User: What surface of the DUF2789 domain-containing protein does this minibinder cover?

Target: METEQPNLGTLFAQLGMDSDPASIDRFISAHPLQGDVKLIDAPFWNERQARFLKEELRADGGDWAIPIDELNVRLHQQA

Starting binder: SIARRLFERLAREMGLEGEDRRIIRNSYLILRHILRRNGIDPDAPEEALDRLSPEERAAITAEFKIRVPLMAREYSP

Computed backbone of the complex, before any changes:
Amino acid sequence: METEQPNLGTLFAQLGMDSDPASIDRFISAHPLQGDVKLIDAPFWNERQARFLKEELRADGGDWAIPIDELNVRLHQQA
Amino acid sequence: SIARRLFERLAREMGLEGEDRRIIRNSYLILRHILRRNGIDPDAPEEALDRLSPEERAAITAEFKIRVPLMAREYSP
């Protein structure tokens, strides 16, 4: 379902990853982050992905802040 | 608004008022998101805050206190 606001699905698509719920769940399960590892420092991002995440976290009024927060939380829940 | 009122209380309690402006802004957006997921209009009049059940308020607060520090870490060196 398309919305006017970015969500976790559109974030995965923006990162060039399969964005269906099952693929998202598999990615999260496969890539746990330890609590002291920053999302943008995770070893599994390529350079473009890491840059996008960093730039969107630093942007004033960034629409991606909420889905990036959700991803960060989900990846850290394993650790 | 209920979101602004609750954010003022939580931000003071957690010491967010001295943080990077981006951390403060994103914390507020996170609170609004949490309220919406709990069926609460973040733009409702602030008087509605007194009508939240203790359980709703505790759940919203607990989630906020988990998410915000994790997000704020992204801005540290």
């Amino acid at each position: 379902m398309e919305t006017e606001q970015p969500n976790l699905g559109t974030l995965f698509a923006q990162l060039g990853m399969d964005s269906d719920p099952a693929s998202i769940d598999r990615f999260i399960s496969a890539h746990p982050l330890q609590g002291d590892v920053k999302l943008i420092d995770a070893p599994f991002w390529n350079e473009r992905q890491a840059r996008f995440l960093k730039e969107e976290l630093r942007a004033d009024g960034g629409d991606w802040a909420i889905p990036i927060d959700e991803l960060n939380v989900r990846l850290h829940q394993q650790a | 608004s209920i979101a602004r009122r609750l954010f003022e209380r939580l931000a003071r309690e957690m010491g967010l008022e001295g943080e990077d402006r981006r951390i403060i802004r994103n914390s507020y957006l996170i609170l609004r998101h949490i309220l919406r997921r709990n069926g609460i209009d973040p733009d409702a009049p602030e008087e509605a805050l007194d009508r939240l059940s203790p359980e709703e308020r505790a759940a919203i607060t607990a989630e906020f206190k988990i998410r915000v520090p994790l997000m704020a870490r992204e801005y540290s060196p």

Expert: It covers a patch of helices and loops that mixes hydrophobic side chains, charged groups and exposed backbone. The binder meets it mainly with helices 2 and 4. All structures here are computed, and each effect on binding is a judgment from a modelled interface, not a measurement.

User: What does the replacement R73Q do in the binder's helix 4?

Expert: It is predicted to boost binding, and this design becomes the incumbent, the best so far and the base for further replacements. Glutamine keeps arginine's hydrogen bond to the backbone of target G35 but stops leaning on target K38. Removing a positive charge beside that lysine may help.

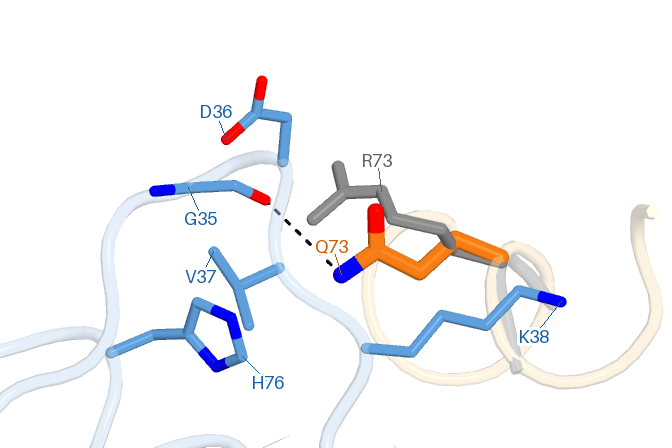
R73Q near target G35 and K38, with the old side chain gray, the new one orange and target residues blue. Here and below, any dashes link polar atoms that lie close in one sampled model; a bond that most other predictions lack is treated as absent in the text.

User: What about N26I with Q73D?

Expert: Together they are predicted to diminish binding, and no reliable pose emerges. Binder N26 only grazes target A65 in the incumbent, while Q73 bonds to target G35. Aspartate cannot donate that hydrogen bond, though either replacement could be responsible.

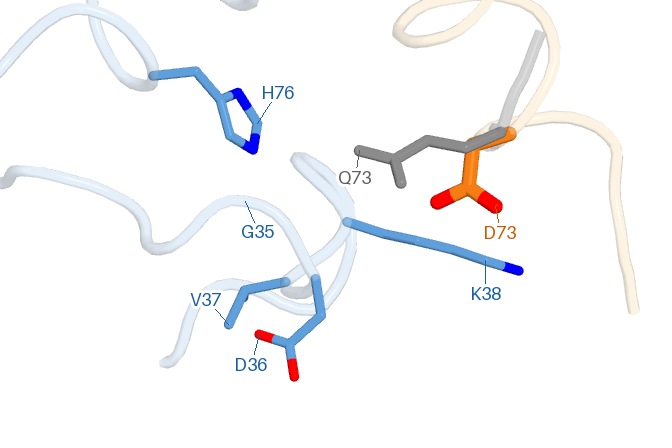
Q73D beside target G35, D36 and K38.

User: And R22A, in helix 2?

Expert: A boost in binding is predicted, so A22 is carried forward. Both residues merely brush target L57 and R58, but alanine removes a positive charge near R58. That may be why binder D20 now forms a salt bridge with it. Binder N26 also gains a hydrogen bond to target L57's backbone, while binder R21 loses its bridge to target D60.

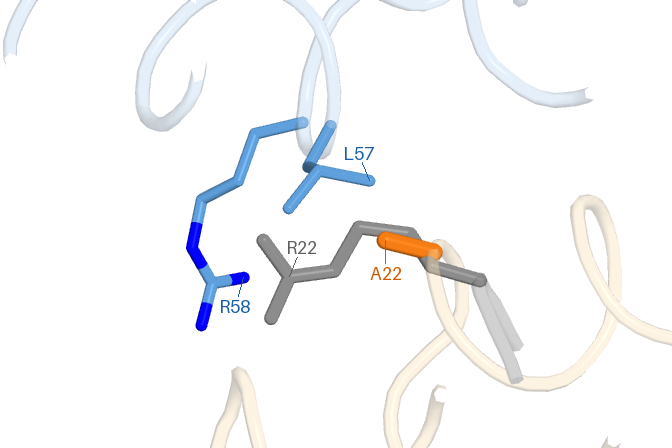
R22A next to target L57 and R58.

User: How does L29H fare?

Expert: It is predicted to diminish binding, and leucine stays. Binder L29 rests against target G62, whereas histidine hardly reaches target G61 and I66. A polar ring probably covers this glycine-containing loop less well.

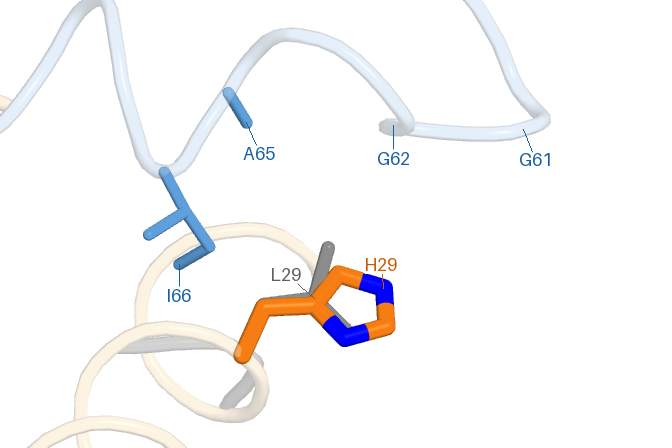
L29H with target G61, G62 and I66.

User: What happens with E74Q, in helix 4?

Expert: Predicted binding diminishes, so the incumbent stands. Glutamine keeps glutamate's hydrogen bonds to the backbone of target L39 and I40, but the binder's backbone bond to target K38 disappears here. Farther away, binder D20, R25 and N26 lose polar contacts with target R58, A59 and L57, suggesting a shift in seating.

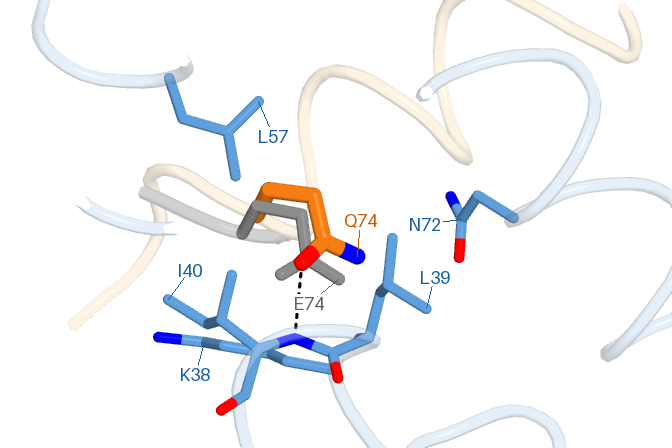
E74Q among target K38, L39, I40 and L57.

User: And L70F?

Expert: This is predicted to diminish binding sharply, and leucine is retained. Binder L70 nestles against target N72, V73 and H76. Phenylalanine preserves the backbone hydrogen bond to N72 but packs only against H76, so the rigid ring seems a poor fit.

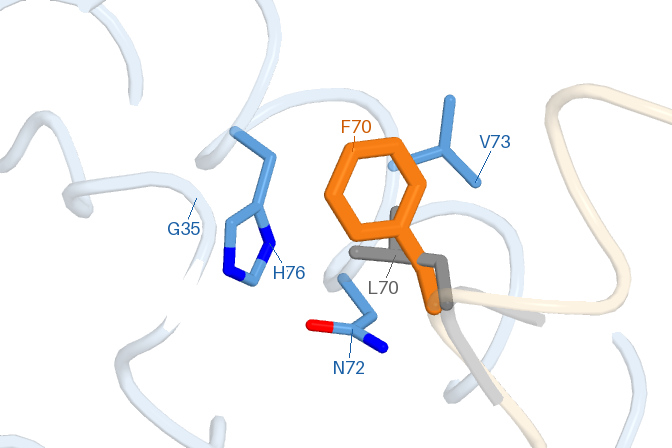
L70F facing target N72, V73 and H76.

User: What do E63D and E74N do together?

Expert: They are predicted to boost binding, and both join the incumbent. Binder position 63 makes no lasting target contact either way. The shorter N74 still bonds to the backbone of target L39 and I40, and its packing shifts from K38 and L39 to I40 while keeping L57. Binder R37 gains a salt bridge to target E70. Asparagine is the likelier contributor, but neither replacement is tested alone.

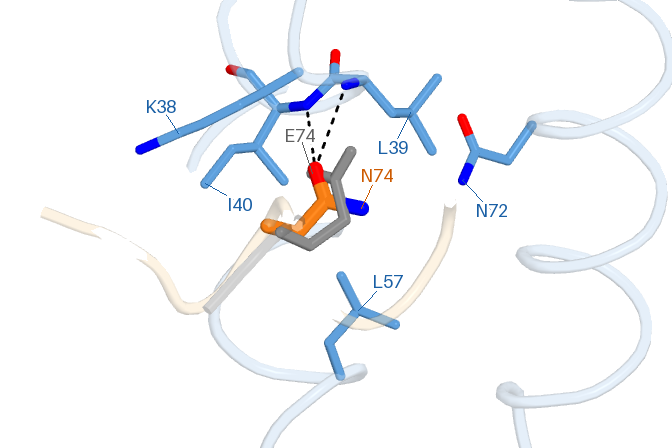
E74N near target L39, I40 and L57.

User: How about I30L, in helix 2?

Expert: The prediction is diminished binding, so isoleucine remains. Binder I30 lies against target D69, and leucine keeps that contact while also reaching target I66. The contacts do not explain the decline.

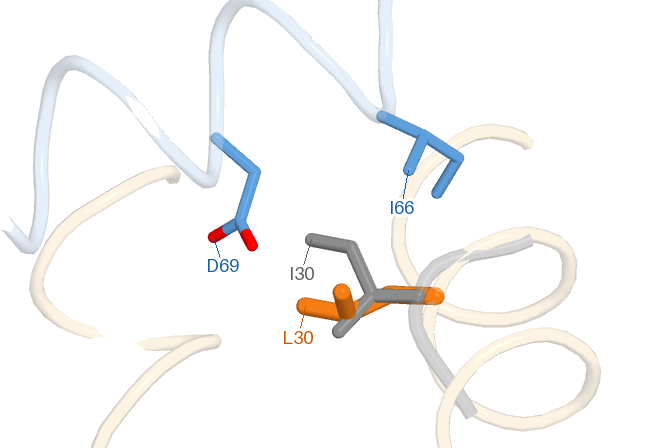
I30L beside target I66 and D69.

User: And I30L combined with R67Q?

Expert: The pair is predicted to diminish binding greatly, leaving no dependable pose, and is dropped. In the incumbent, binder R67 forms salt bridges with target D69 and E70 and packs against D69 and V73. This design falls further than I30L alone, suggesting that losing the charge adds to the cost.

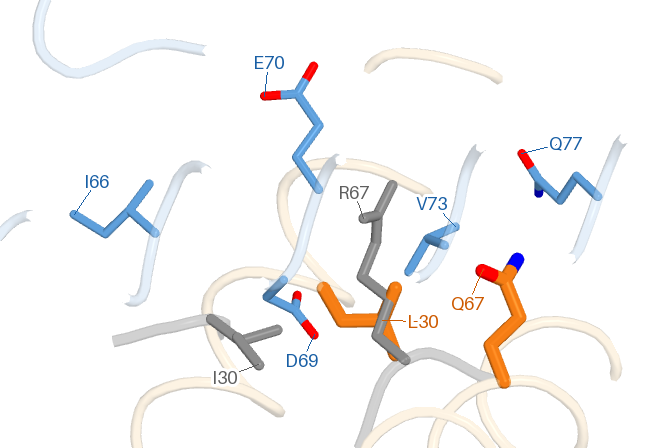
R67Q and I30L with target I66, D69, E70 and V73.

User: What does R67E do by itself?

Expert: It is predicted to diminish binding, so arginine stays. Glutamate still touches target V73, but trades the salt bridges for a negative charge close to target D69. Binder R37 also loses its bridge to target E70. This acidic stretch appears to favor positive partners.

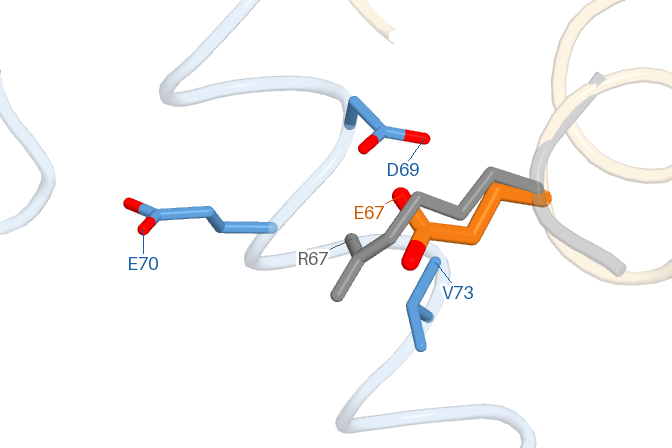
R67E facing target D69, E70 and V73.

User: What about the binder's I66F, in helix 4?

Expert: Predicted binding is essentially unchanged, and the incumbent keeps isoleucine. That residue has no steady contact with the target, while phenylalanine reaches target V73 and Q77. The added packing brings no evident benefit.

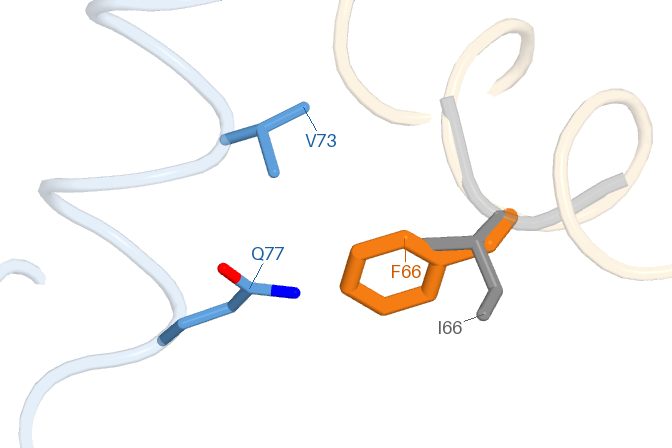
I66F near target V73 and Q77.

User: And N74P?

Expert: Binding is predicted to diminish steeply, with no trustworthy pose, so asparagine is kept. Proline lacks the side-chain amide that bonds to the backbone of target L39 and I40, and it may also distort the end of helix 4.

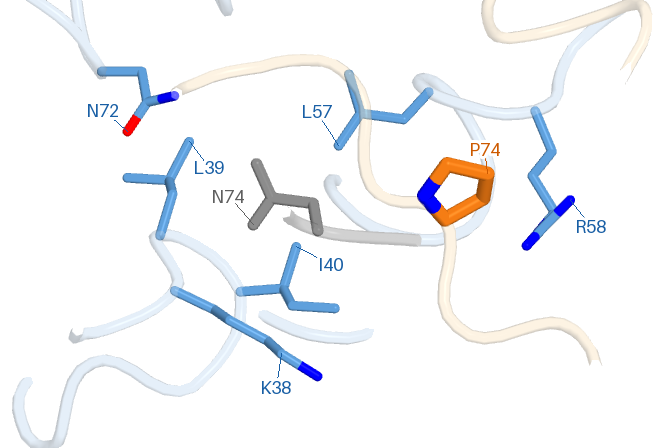
N74P laid onto the earlier design's pose, near target L39, I40 and L57.

User: How does H33Y with N74V fare?

Expert: This design is predicted to diminish binding markedly and is set aside. In helix 2, tyrosine packs against target I66 just as histidine does. Valine keeps asparagine's packing on target I40 and L57 but loses the hydrogen bonds to L39 and I40, and binder Q73 loses its bond to target V37. Those losses are a plausible cause, though tyrosine may contribute.

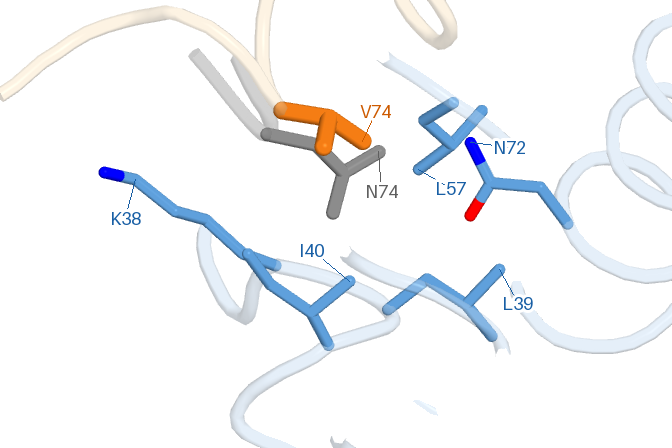
N74V among target L39, I40 and L57.

User: What of R67Q with L70A?

Expert: Greatly diminished binding is predicted, and neither is adopted. No pose can be assigned with confidence. Glutamine removes the charge facing target D69 and E70, and alanine removes most of the side chain covering target V73 and H76. Their separate costs are unknown.

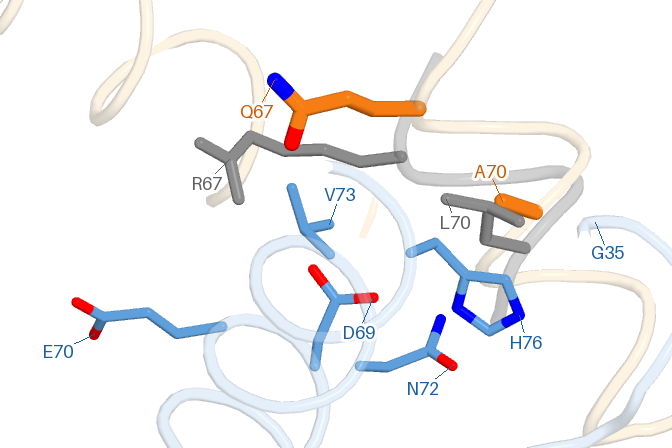
R67Q and L70A with target D69, E70, V73 and H76.

User: And D20E with S76L, both in binder loops?

Expert: They are predicted to boost binding, and both are carried forward. E20 keeps aspartate's salt bridge to target R58, and L76 keeps serine's backbone hydrogen bond to target K38. Glutamate's longer reach might ease the pairing, but the unchanged contacts cannot show which replacement helps.

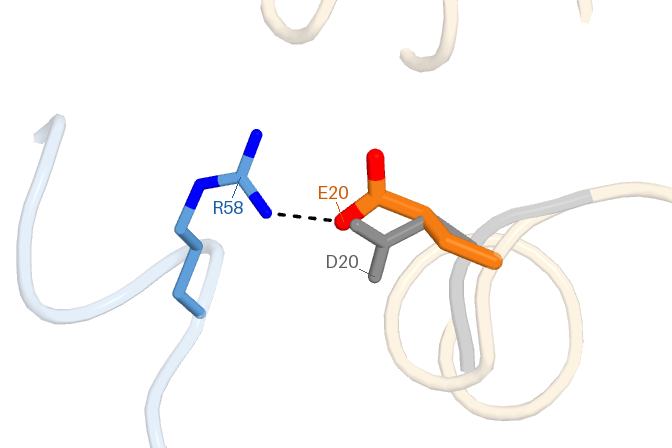
D20E beside target R58.

User: What happens with R25V and R67Q?

Expert: They are predicted to diminish binding substantially, so both arginines remain. From helix 2, R25 hydrogen-bonds to the backbone of target L57, A59 and D60, whereas valine only rests against D60. Q67 touches target V73 but has no salt bridges. Binder N26 also loses its bond to target L57. A new bridge from binder R21 to target D60 apparently cannot compensate.

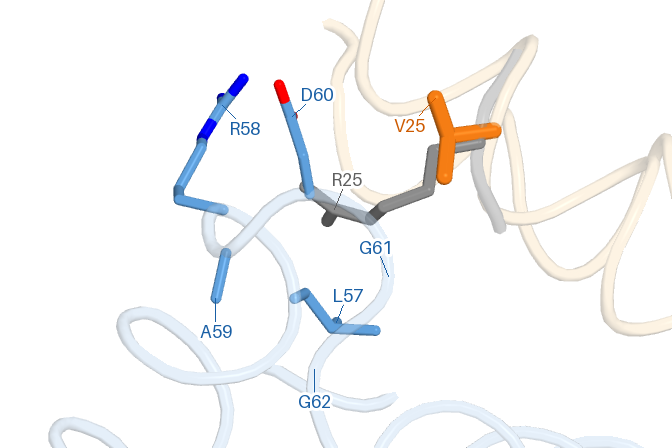
R25V along target L57, A59 and D60.

User: How about Y75F, in helix 4?

Expert: It is predicted to boost binding and becomes the incumbent. Phenylalanine retains tyrosine's packing against target L57 and R58, while giving up the hydrogen bond to L57's backbone. The ring seems to matter more than the hydroxyl, perhaps because binder R25 and N26 already bond to that backbone.

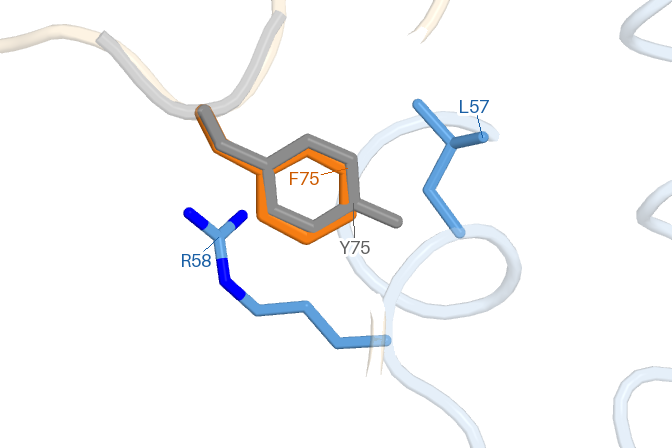
Y75F against target L57 and R58.

User: And Q73Y?

Expert: Predicted binding diminishes sharply, with no credible pose, and glutamine stays. Binder Q73 bonds to the backbone of target G35 and V37 and lies against K38. A bulky ring probably cannot reproduce the flexible amide's fit to this loop.

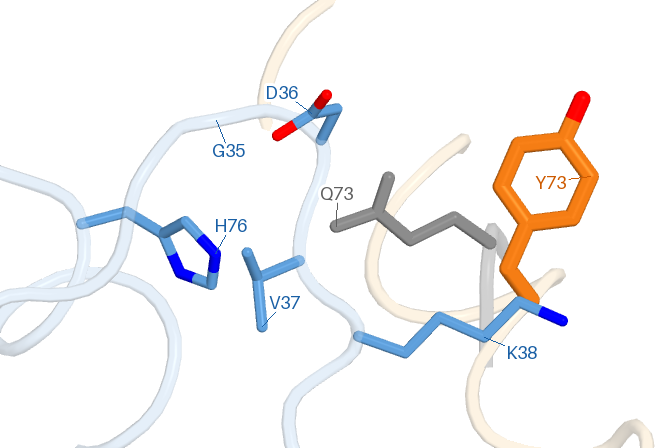
Q73Y near target G35, V37 and K38.

User: Which design is best overall?

Expert: It is the one carrying D20E, R22A, E63D, R73Q, E74N, Y75F and S76L. Its interface is confidently modelled, and it is predicted to bind far better than the start.

Final binder: SIARRLFERLAREMGLEGEERAIIRNSYLILRHILRRNGIDPDAPEEALDRLSPEERAAITADFKIRVPLMAQNFLP

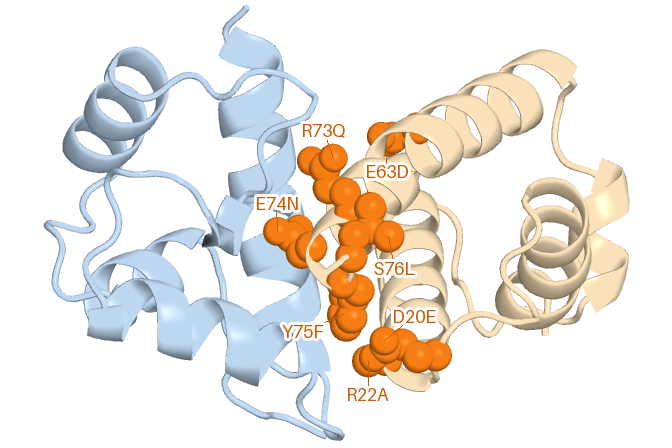
The whole final complex, with the target pale blue, the binder pale orange and side chains that differ from the start as orange spheres.

User: What does this target want from a binder?

Expert: The predictions favor hydrogen bonds to its exposed backbone, from binder Q73 to target G35 and V37, from N74 to target L39 and I40, and from R25 and N26 around target L57. They favor complementary charge too: binder R67 and R37 by the acidic target pair D69 and E70, and an acid at 20 with a small neutral residue at 22 near target R58.

For packing, they prefer binder L29 over target G62 and I66, I30 against target D69, L70 against target V73 and H76, and F75 against target L57 and R58. They argue against aromatic rings at binder positions 70 and 73, histidine at 29, leucine at 30, proline or glutamine at 74, and giving up the positive charge at 67.